# Designing a minibinder against a DUF2577 family protein: which side chains suit which part of the surface

The target is a DUF2577 family protein from an unclassified Sporosarcina, possibly just one domain of it.

Target sequence: MAEKDGLTELAKLFKKNENKTIPSITTGIVEALPPTPVIRISDIITLDKTQLVFASNLISGYERNIKFTDTDCGITTTDSDGGDNASPHSHGIKTLNVDTLMQWTDTLVIGDEVIVIPVADGQLYHVIDKAVRFE

Starting binder sequence: SNMTLDELLEKLKKELKADPGASVSDEQWQALVDLLEEMIKKDPAARERIIKNLQELIELMERYKAANQ

Predicted structure:
Amino acid sequence: MAEKDGLTELAKLFKKNENKTIPSITTGIVEALPPTPVIRISDIITLDKTQLVFASNLISGYERNIKFTDTDCGITTTDSDGGDNASPHSHGIKTLNVDTLMQWTDTLVIGDEVIVIPVADGQLYHVIDKAVRFE
Amino acid sequence: SNMTLDELLEKLKKELKADPGASVSDEQWQALVDLLEEMIKKDPAARERIIKNLQELIELMERYKAANQ
Repeated sequence: MAEKDGLTELAKLFKKNENKTIPSITTGIVEALPPTPVIRISDIITLDKTQLVFASNLISGYERNIKFTDTDCGITTTDSDGGDNASPHSHGIKTLNVDTLMQWTDTLVIGDEVIVIPVADGQLYHVIDKAVRFE
Repeated sequence: SNMTLDELLEKLKKELKADPGASVSDEQWQALVDLLEEMIKKDPAARERIIKNLQELIELMERYKAANQ
């Protein structure tokens, strides 16, 4: 009867290991965001920061400076109220000067489905983009 | 100067099939390609993003190979 407890432990270890296969191209669900990411690729397999590399544009708060000067930029205002019996109208913007930080806001959120590709002899998983399902 | 999407995908496929630590079936590969093409069809701006992301992946794979020669 003492060996029954040992058999139970062995069966648990065997079942736990039977789902470890050679990594393949797959999708996963984001369960935690960078800098301590967790991506679930199956009911029993999650990937953590030691196994994950992300495409740079998926990182929250990714920012770059943007400087833009344009004359005759083709931008118009929306219709303004006429106020004083003037018909609705729009104006062209003749010169646009922008010197600011642009922040990416369409990065990962928890629950996103992502495309994951194993690399580096199966030691790393690269997240290349969000997956989009079409109906 | 830079590789087209098709050239990047072909190079990635070659690198993945040569990696003994990863399994890539033709079916899985085609599913990836089909997904990426659908994403681009829905959002044409995604083409440049996907090209950049694939370039980053390939560069990582090349750095790993060089470090483990």

Computation supplies every structure and every binding verdict below; none of it is measured.

## The D121 turn and the helices beside it

Round 1 combines D19R, L36F, K42I and E56K. In the parent sequence, the binder's loop residue D19 hydrogen-bonds to the backbone of target D121, despite sitting near that residue's own negative charge. On helix 2, L36 grazes I115 and I128, and K42 lies against F134. On helix 3, E56 hydrogen-bonds to S56, both side chain and backbone. The predicted effect of the four replacements on binding is strongly detrimental, so the parent sequence stays. The model gives no reliable placement for the new side chains. An arginine near D121 should be attractive on charge alone, so that position doesn't obviously explain the loss, and the set can't be untangled.

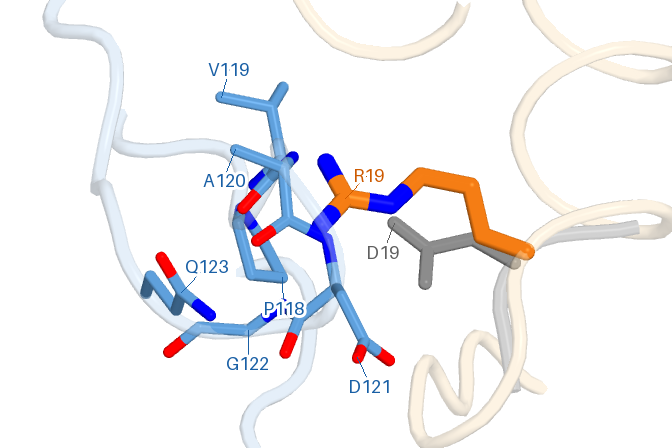
D19R modelled onto the earlier pose near target residues P118 to Q123, with the old side chain gray, the new one orange and the target blue. Dashes in these pictures mark polar contacts in a single prediction; a bond that most other predictions lack is treated as absent in the text.

Round 2 pairs S23K with Y64W. S23 is a loop residue that touches I22 and shares a backbone-to-backbone hydrogen bond with P23. Y64, near the end of helix 3, covers A120 and D121 and hydrogen-bonds to the backbone of A120. Annotation for S23K plus Y64W: probably a much worse binder, by prediction. The parent sequence is kept. Losing the tyrosine's hydroxyl could cost that hydrogen bond, but the new pose is too uncertain to check.

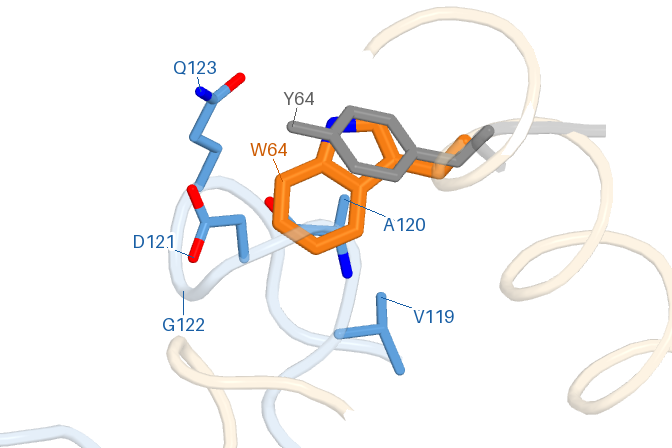
Y64W modelled onto the earlier pose, beside target residues V119 to Q123.

Round 3 tries W29Y and L54F. Both old residues sit at the margin: W29 on helix 2 brushes I25, and L54 on helix 3 brushes I128. The binder bearing both replacements is predicted to engage the target less tightly than the parent sequence does, so it is dropped. Again there is no dependable pose, and contacts this small don't explain the result.

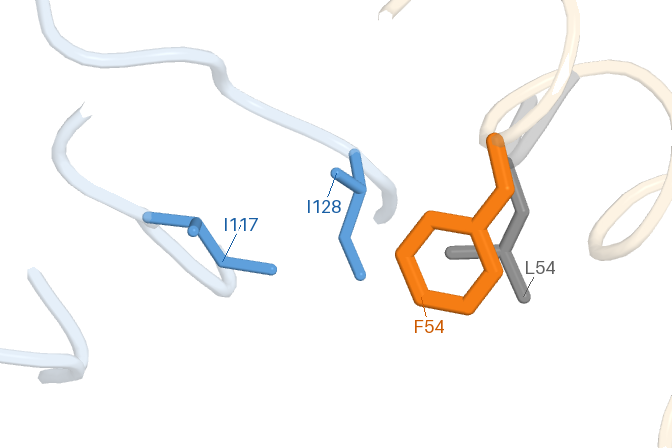
L54F modelled onto the earlier pose, near target residues I117 and I128.

Round 4 changes V24R and R49V. V24 is a loop residue resting on I25. R49, on helix 3, packs against N57 and D129 and forms a salt bridge with D129. The predicted effect on binding is strongly detrimental, and the parent sequence carries on. The variant's contacts can't be read with confidence, but valine has no charge to pair with D129, which is a likely part of the cost.

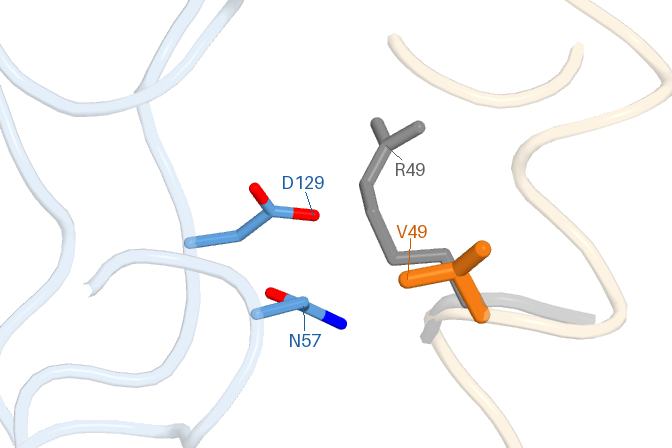
R49V modelled onto the earlier pose, with target residues N57 and D129.

## The loop against P118 and P23

Round 5 makes two neighbouring loop replacements, A22V and S23K. A22 packs on P118; S23 has the I22 contact and P23 backbone hydrogen bond described above. Annotation for A22V plus S23K: probably a much better binder, by prediction. This double variant becomes the parent sequence. V22 still packs on P118, and K23 keeps both of its predecessor's interactions. Valine's larger nonpolar side chain may cover the proline better, though the pair was never split.

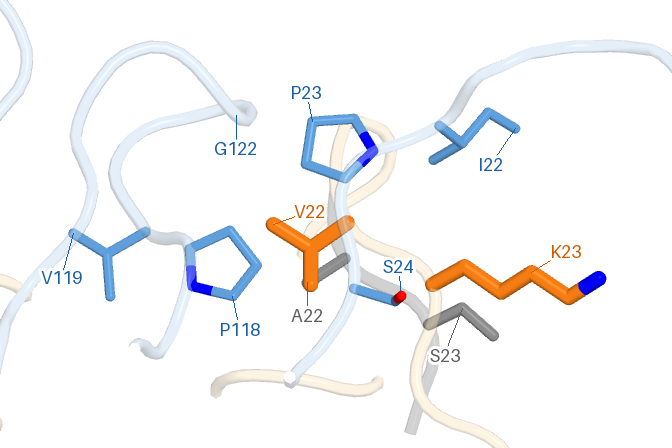
A22V and S23K in the loop, near target residues I22, P23, S24, P118, V119 and G122.

## Helix 3 against H126 and A120

Round 6 applies L57V and Y64W to the new parent. L57 packs on I117 and H126, while Y64 now packs on A120 and D121 without its earlier hydrogen bond. This binder is predicted to engage the target less tightly than the parent sequence does, and it isn't kept. V57 holds H126 but lets go of I117; W64 touches A120 and Q123 rather than D121. K52 also loses a hydrogen bond to S56. The smaller valine probably gives up some nonpolar contact.

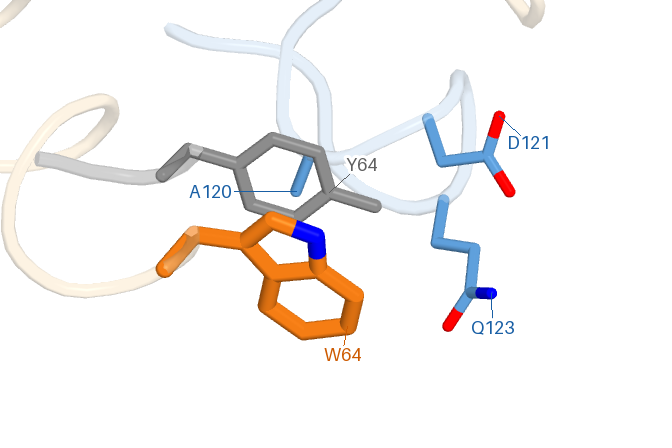
Y64W at the end of helix 3, with target residues A120, D121 and Q123.

Round 7 repeats L57V and Y64W and adds L32F. L32, on helix 2, only skims I25, I115, I117 and I128. The predicted effect of the trio is neutral, so the parent sequence stays. F32 packs properly on all four residues, V57 keeps both I117 and H126, and W64 keeps A120 and D121. Since L32F is the only difference from round 6, it appears to offset that round's loss, plausibly through its larger nonpolar surface.

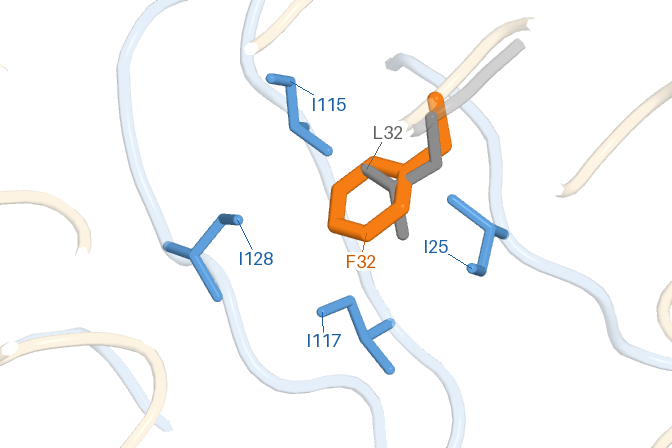
L32F facing target residues I25, I115, I117 and I128.

Round 8 combines L8A, M61E and Y64W. L8 on helix 1 has no lasting target contact, M61 packs on V119, and Y64 covers A120 and D121. Annotation for this trio: probably a much worse binder, by prediction. The parent sequence is unchanged. Without a trustworthy pose, the contacts don't show which replacement does the damage.

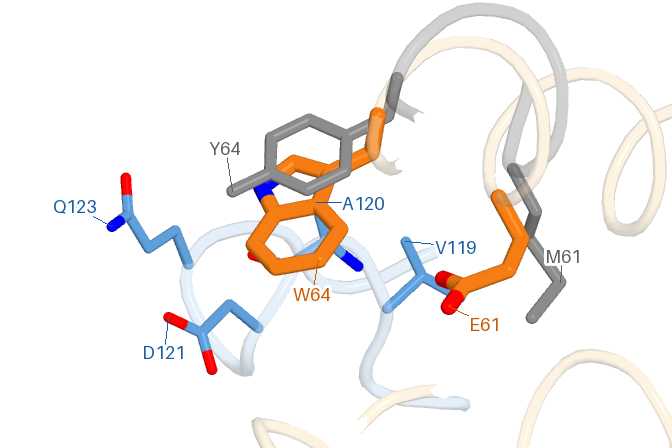
M61E and Y64W modelled onto the earlier pose, near target residues V119, A120, D121 and Q123.

Round 9 tests Q28E, L32Q, E38A and L54V. Q28 hydrogen-bonds to S24, L32 skims the nonpolar cluster, E38 lightly touches F134, and L54 does the same to I128. The binder bearing all four is predicted to engage the target far less tightly than the parent sequence does, and it is set aside. No new contacts can be assigned. One likely contributor is Q32, which puts a polar group among isoleucines.

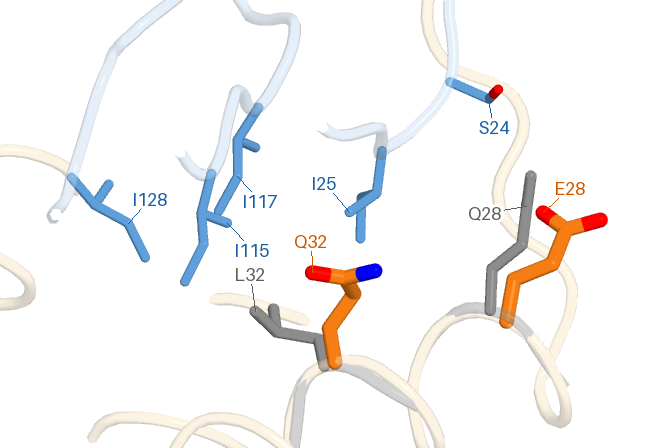
Q28E and L32Q modelled onto the earlier pose, near target residues S24, I25, I115, I117 and I128.

Round 10 returns to L57V and Y64W, this time with L60T. The old L60 packs on V53; L57 and Y64 have the contacts already described. The predicted effect on binding is favorable, and this triple variant becomes the parent sequence. T60 packs on and hydrogen-bonds to H126, V57 keeps H126 but not I117, and W64 stays on A120 and D121. D19 also gains a hydrogen bond to the backbone of A120. L60T is the only difference from round 6, so it accounts for the better prediction; a small polar side chain beside a histidine is a sensible reason.

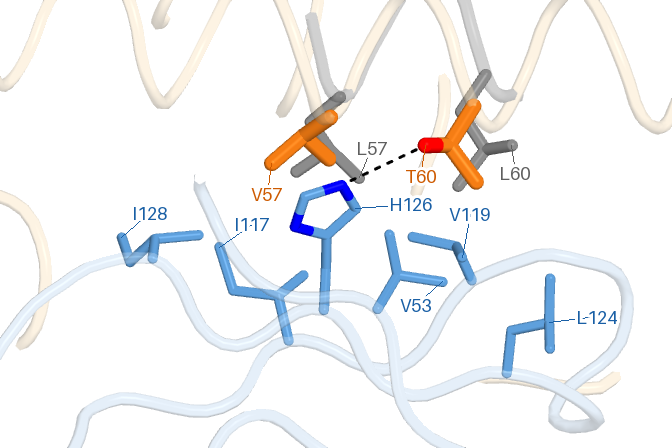
L57V and L60T on helix 3, near target residues V53, I117, V119, L124, H126 and I128.

Round 11 brings K17G, L32F, I51T and T60F. K17 and I51 have no steady target contact, L32 skims its cluster, and T60 has its packing and hydrogen bond with H126. Annotation for the four: probably a neutral change, by prediction. The parent sequence remains. F60 packs on V119, L124 and H126 but loses the hydrogen bond, while F32 packs on I25, I115 and I128. Extra nonpolar contact may be balancing lost polar contact, including D19's bond to A120.

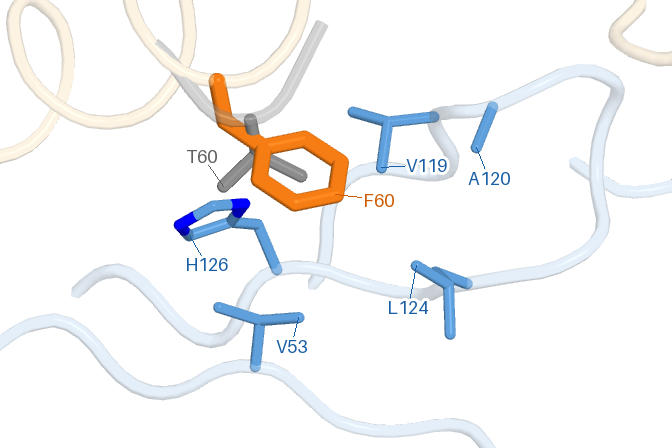
T60F on helix 3, near target residues V53, V119, A120, L124 and H126.

## Helix 2 over the isoleucine patch

Round 12 introduces L5F, Q28D, L32F and M61E. L5 doesn't steadily touch the target, Q28 hydrogen-bonds to S24, L32 skims the isoleucines, and M61 packs on V119. This binder is predicted to engage the target more tightly than the parent sequence does, and it takes over as parent. F32 packs on I25, I115 and I117. E61 keeps V119 and adds a hydrogen bond to the backbone of A120, whereas D28 barely reaches S24 and F5 still has no steady contact. E56 loses its hydrogen bonds to S56, so those look dispensable here. The broader nonpolar contact of F32 may help, but the four replacements arrive together.

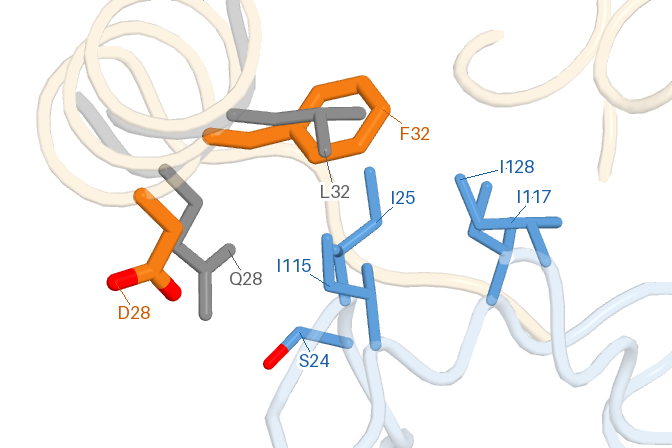
Q28D and L32F on helix 2, near target residues S24, I25, I115, I117 and I128.

Round 13 swaps L16Q and L35F. L16, on helix 1, packs on I25 and I117; L35, on helix 2, packs on I115 and V132. The predicted effect on binding is detrimental, so the parent sequence holds. Q16 instead hydrogen-bonds to the backbone of P118, and F35 packs on I115 and A131. M39 loses I115 and V132, and N53 loses A55. Replacing a nonpolar side chain with glutamine against I25 and I117 is a plausible cost.

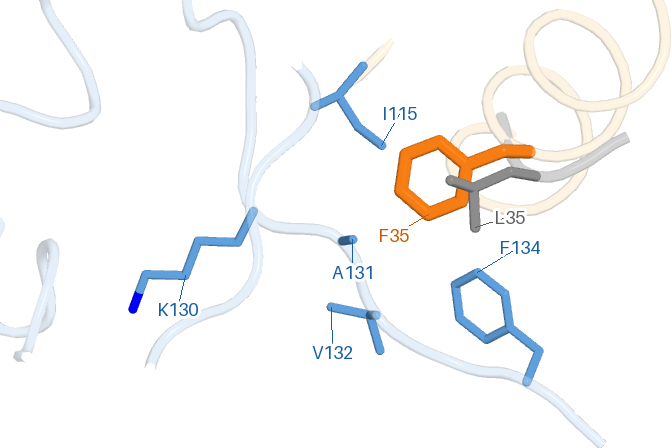
L35F on helix 2, near target residues I115, K130, A131, V132 and F134.

## Charges, loop and core together

Round 14 combines L16A, G21E and R49E. L16 packs on I25 and I117, G21 makes a backbone hydrogen bond to D121, and R49 packs on N57 and pairs with D129. Annotation for the trio: probably a much worse binder, by prediction. The parent sequence stays. The pose is unreliable, but two new glutamates near D121 and D129 would be expected to meet like-charge repulsion.

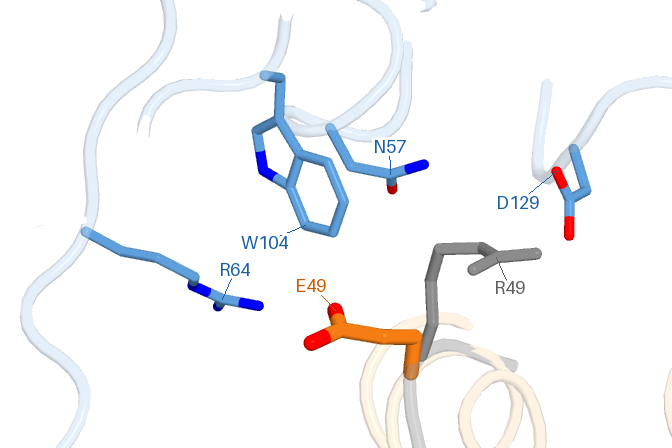
R49E modelled onto the earlier pose, near target residues N57, R64, W104 and D129.

Round 15 tries G21K, K23Y, L36M and K52L. G21 has its backbone bond to D121, K23 touches I22 and bonds to P23, L36 grazes I115 and I128, and K52 barely meets S56. The binder bearing them is predicted to engage the target far less tightly than the parent sequence does, and it is rejected. Oddly, K21 forms a salt bridge with D121, Y23 keeps the old contacts and adds a backbone hydrogen bond to S24, and M36 packs on both isoleucines. L52 loses S56, D19 loses A120 and M39 loses V132. These modest losses don't convincingly explain so large a drop.

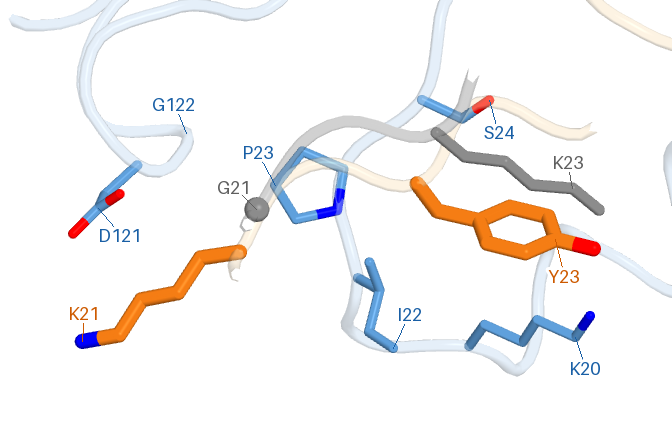
G21K and K23Y in the loop, near target residues K20, I22, P23, S24, D121 and G122.

Round 16 makes V22F, F32L, V57L and T60I. V22 packs on P118 and V119, F32 on I25, I115 and I117, and V57 on I117 and H126; T60 touches V119 and H126 and hydrogen-bonds to the latter. The predicted effect is strongly detrimental, leaving the parent sequence in place. No clear pose emerges. Isoleucine can't supply T60's side-chain hydrogen bond, but neither could F60 in round 11, so that loss alone is a poor explanation.

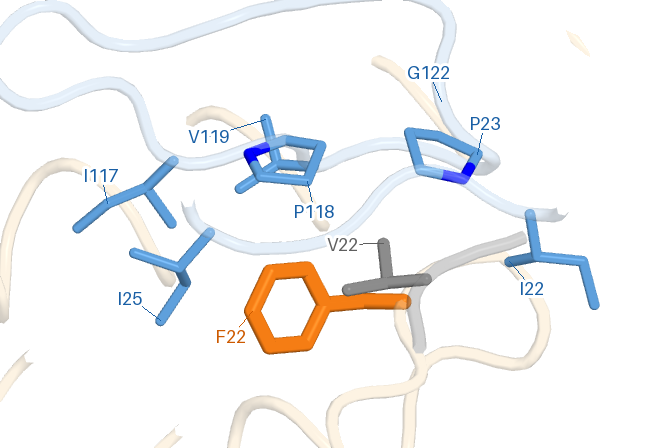
V22F modelled onto the earlier pose, near target residues I22, P23, I25, I117, P118, V119 and G122.

Round 17 pairs K23N with F32I. K23 touches I22 and bonds to the backbone of P23, while F32 covers I25, I115 and I117. Annotation for K23N plus F32I: probably a neutral change, by prediction. The parent sequence is retained. N23 keeps its contacts and gains a backbone hydrogen bond to S24; I32 packs on I25, T26 and I115, but L16 loses I25. Isoleucine is still nonpolar, which may be why the swap is tolerated.

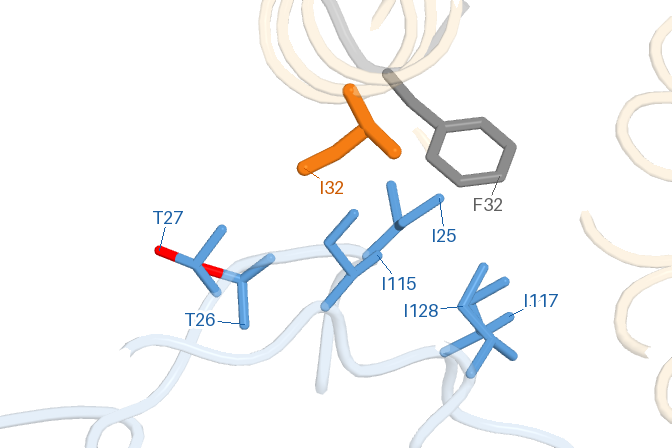
F32I on helix 2, near target residues I25, T26, T27, I115, I117 and I128.

The overall best is therefore the parent sequence set in round 12, predicted to bind far better than the starting design. It carries L5F, A22V, S23K, Q28D, L32F, L57V, L60T, M61E and Y64W.

Final binder sequence: SNMTFDELLEKLKKELKADPGVKVSDEDWQAFVDLLEEMIKKDPAARERIIKNLQEVIETEERWKAANQ

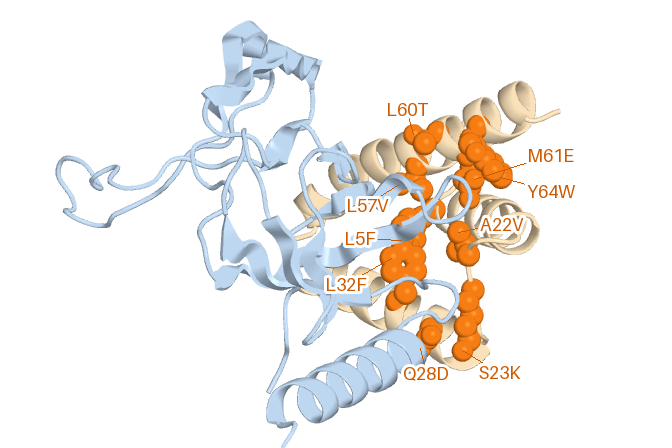
The whole final complex, with the target pale blue, the binder pale orange and the side chains that differ from the start shown as orange spheres.

## What this target wants from a binder

The predictions favor a nonpolar core over I25, I115 and I117. Keep L16 and L35, and put a sizeable nonpolar residue at 32: phenylalanine has the best support, isoleucine looks tolerable, and glutamine appears only in a failing set. Beside H126, T60 is the best-isolated gain, with V57 next to it; F60 came out neutral in mixed company.

Keep R49 to answer D129, since both its valine and glutamate versions fall in strongly unfavorable sets. Around D121, retain D19 and G21, though no round tests either alone. In the loop, V22 against P118 with K23 beside it is favored as a pair, and N23 seems acceptable.

E61 and W64 depend on their company: each appears in both improved and much poorer combinations, so neither is a safe replacement by itself. Above all, avoid polar groups facing the isoleucines and extra negative charge near D121 or D129, and don't count on a new salt bridge to rescue a design, as K21 shows.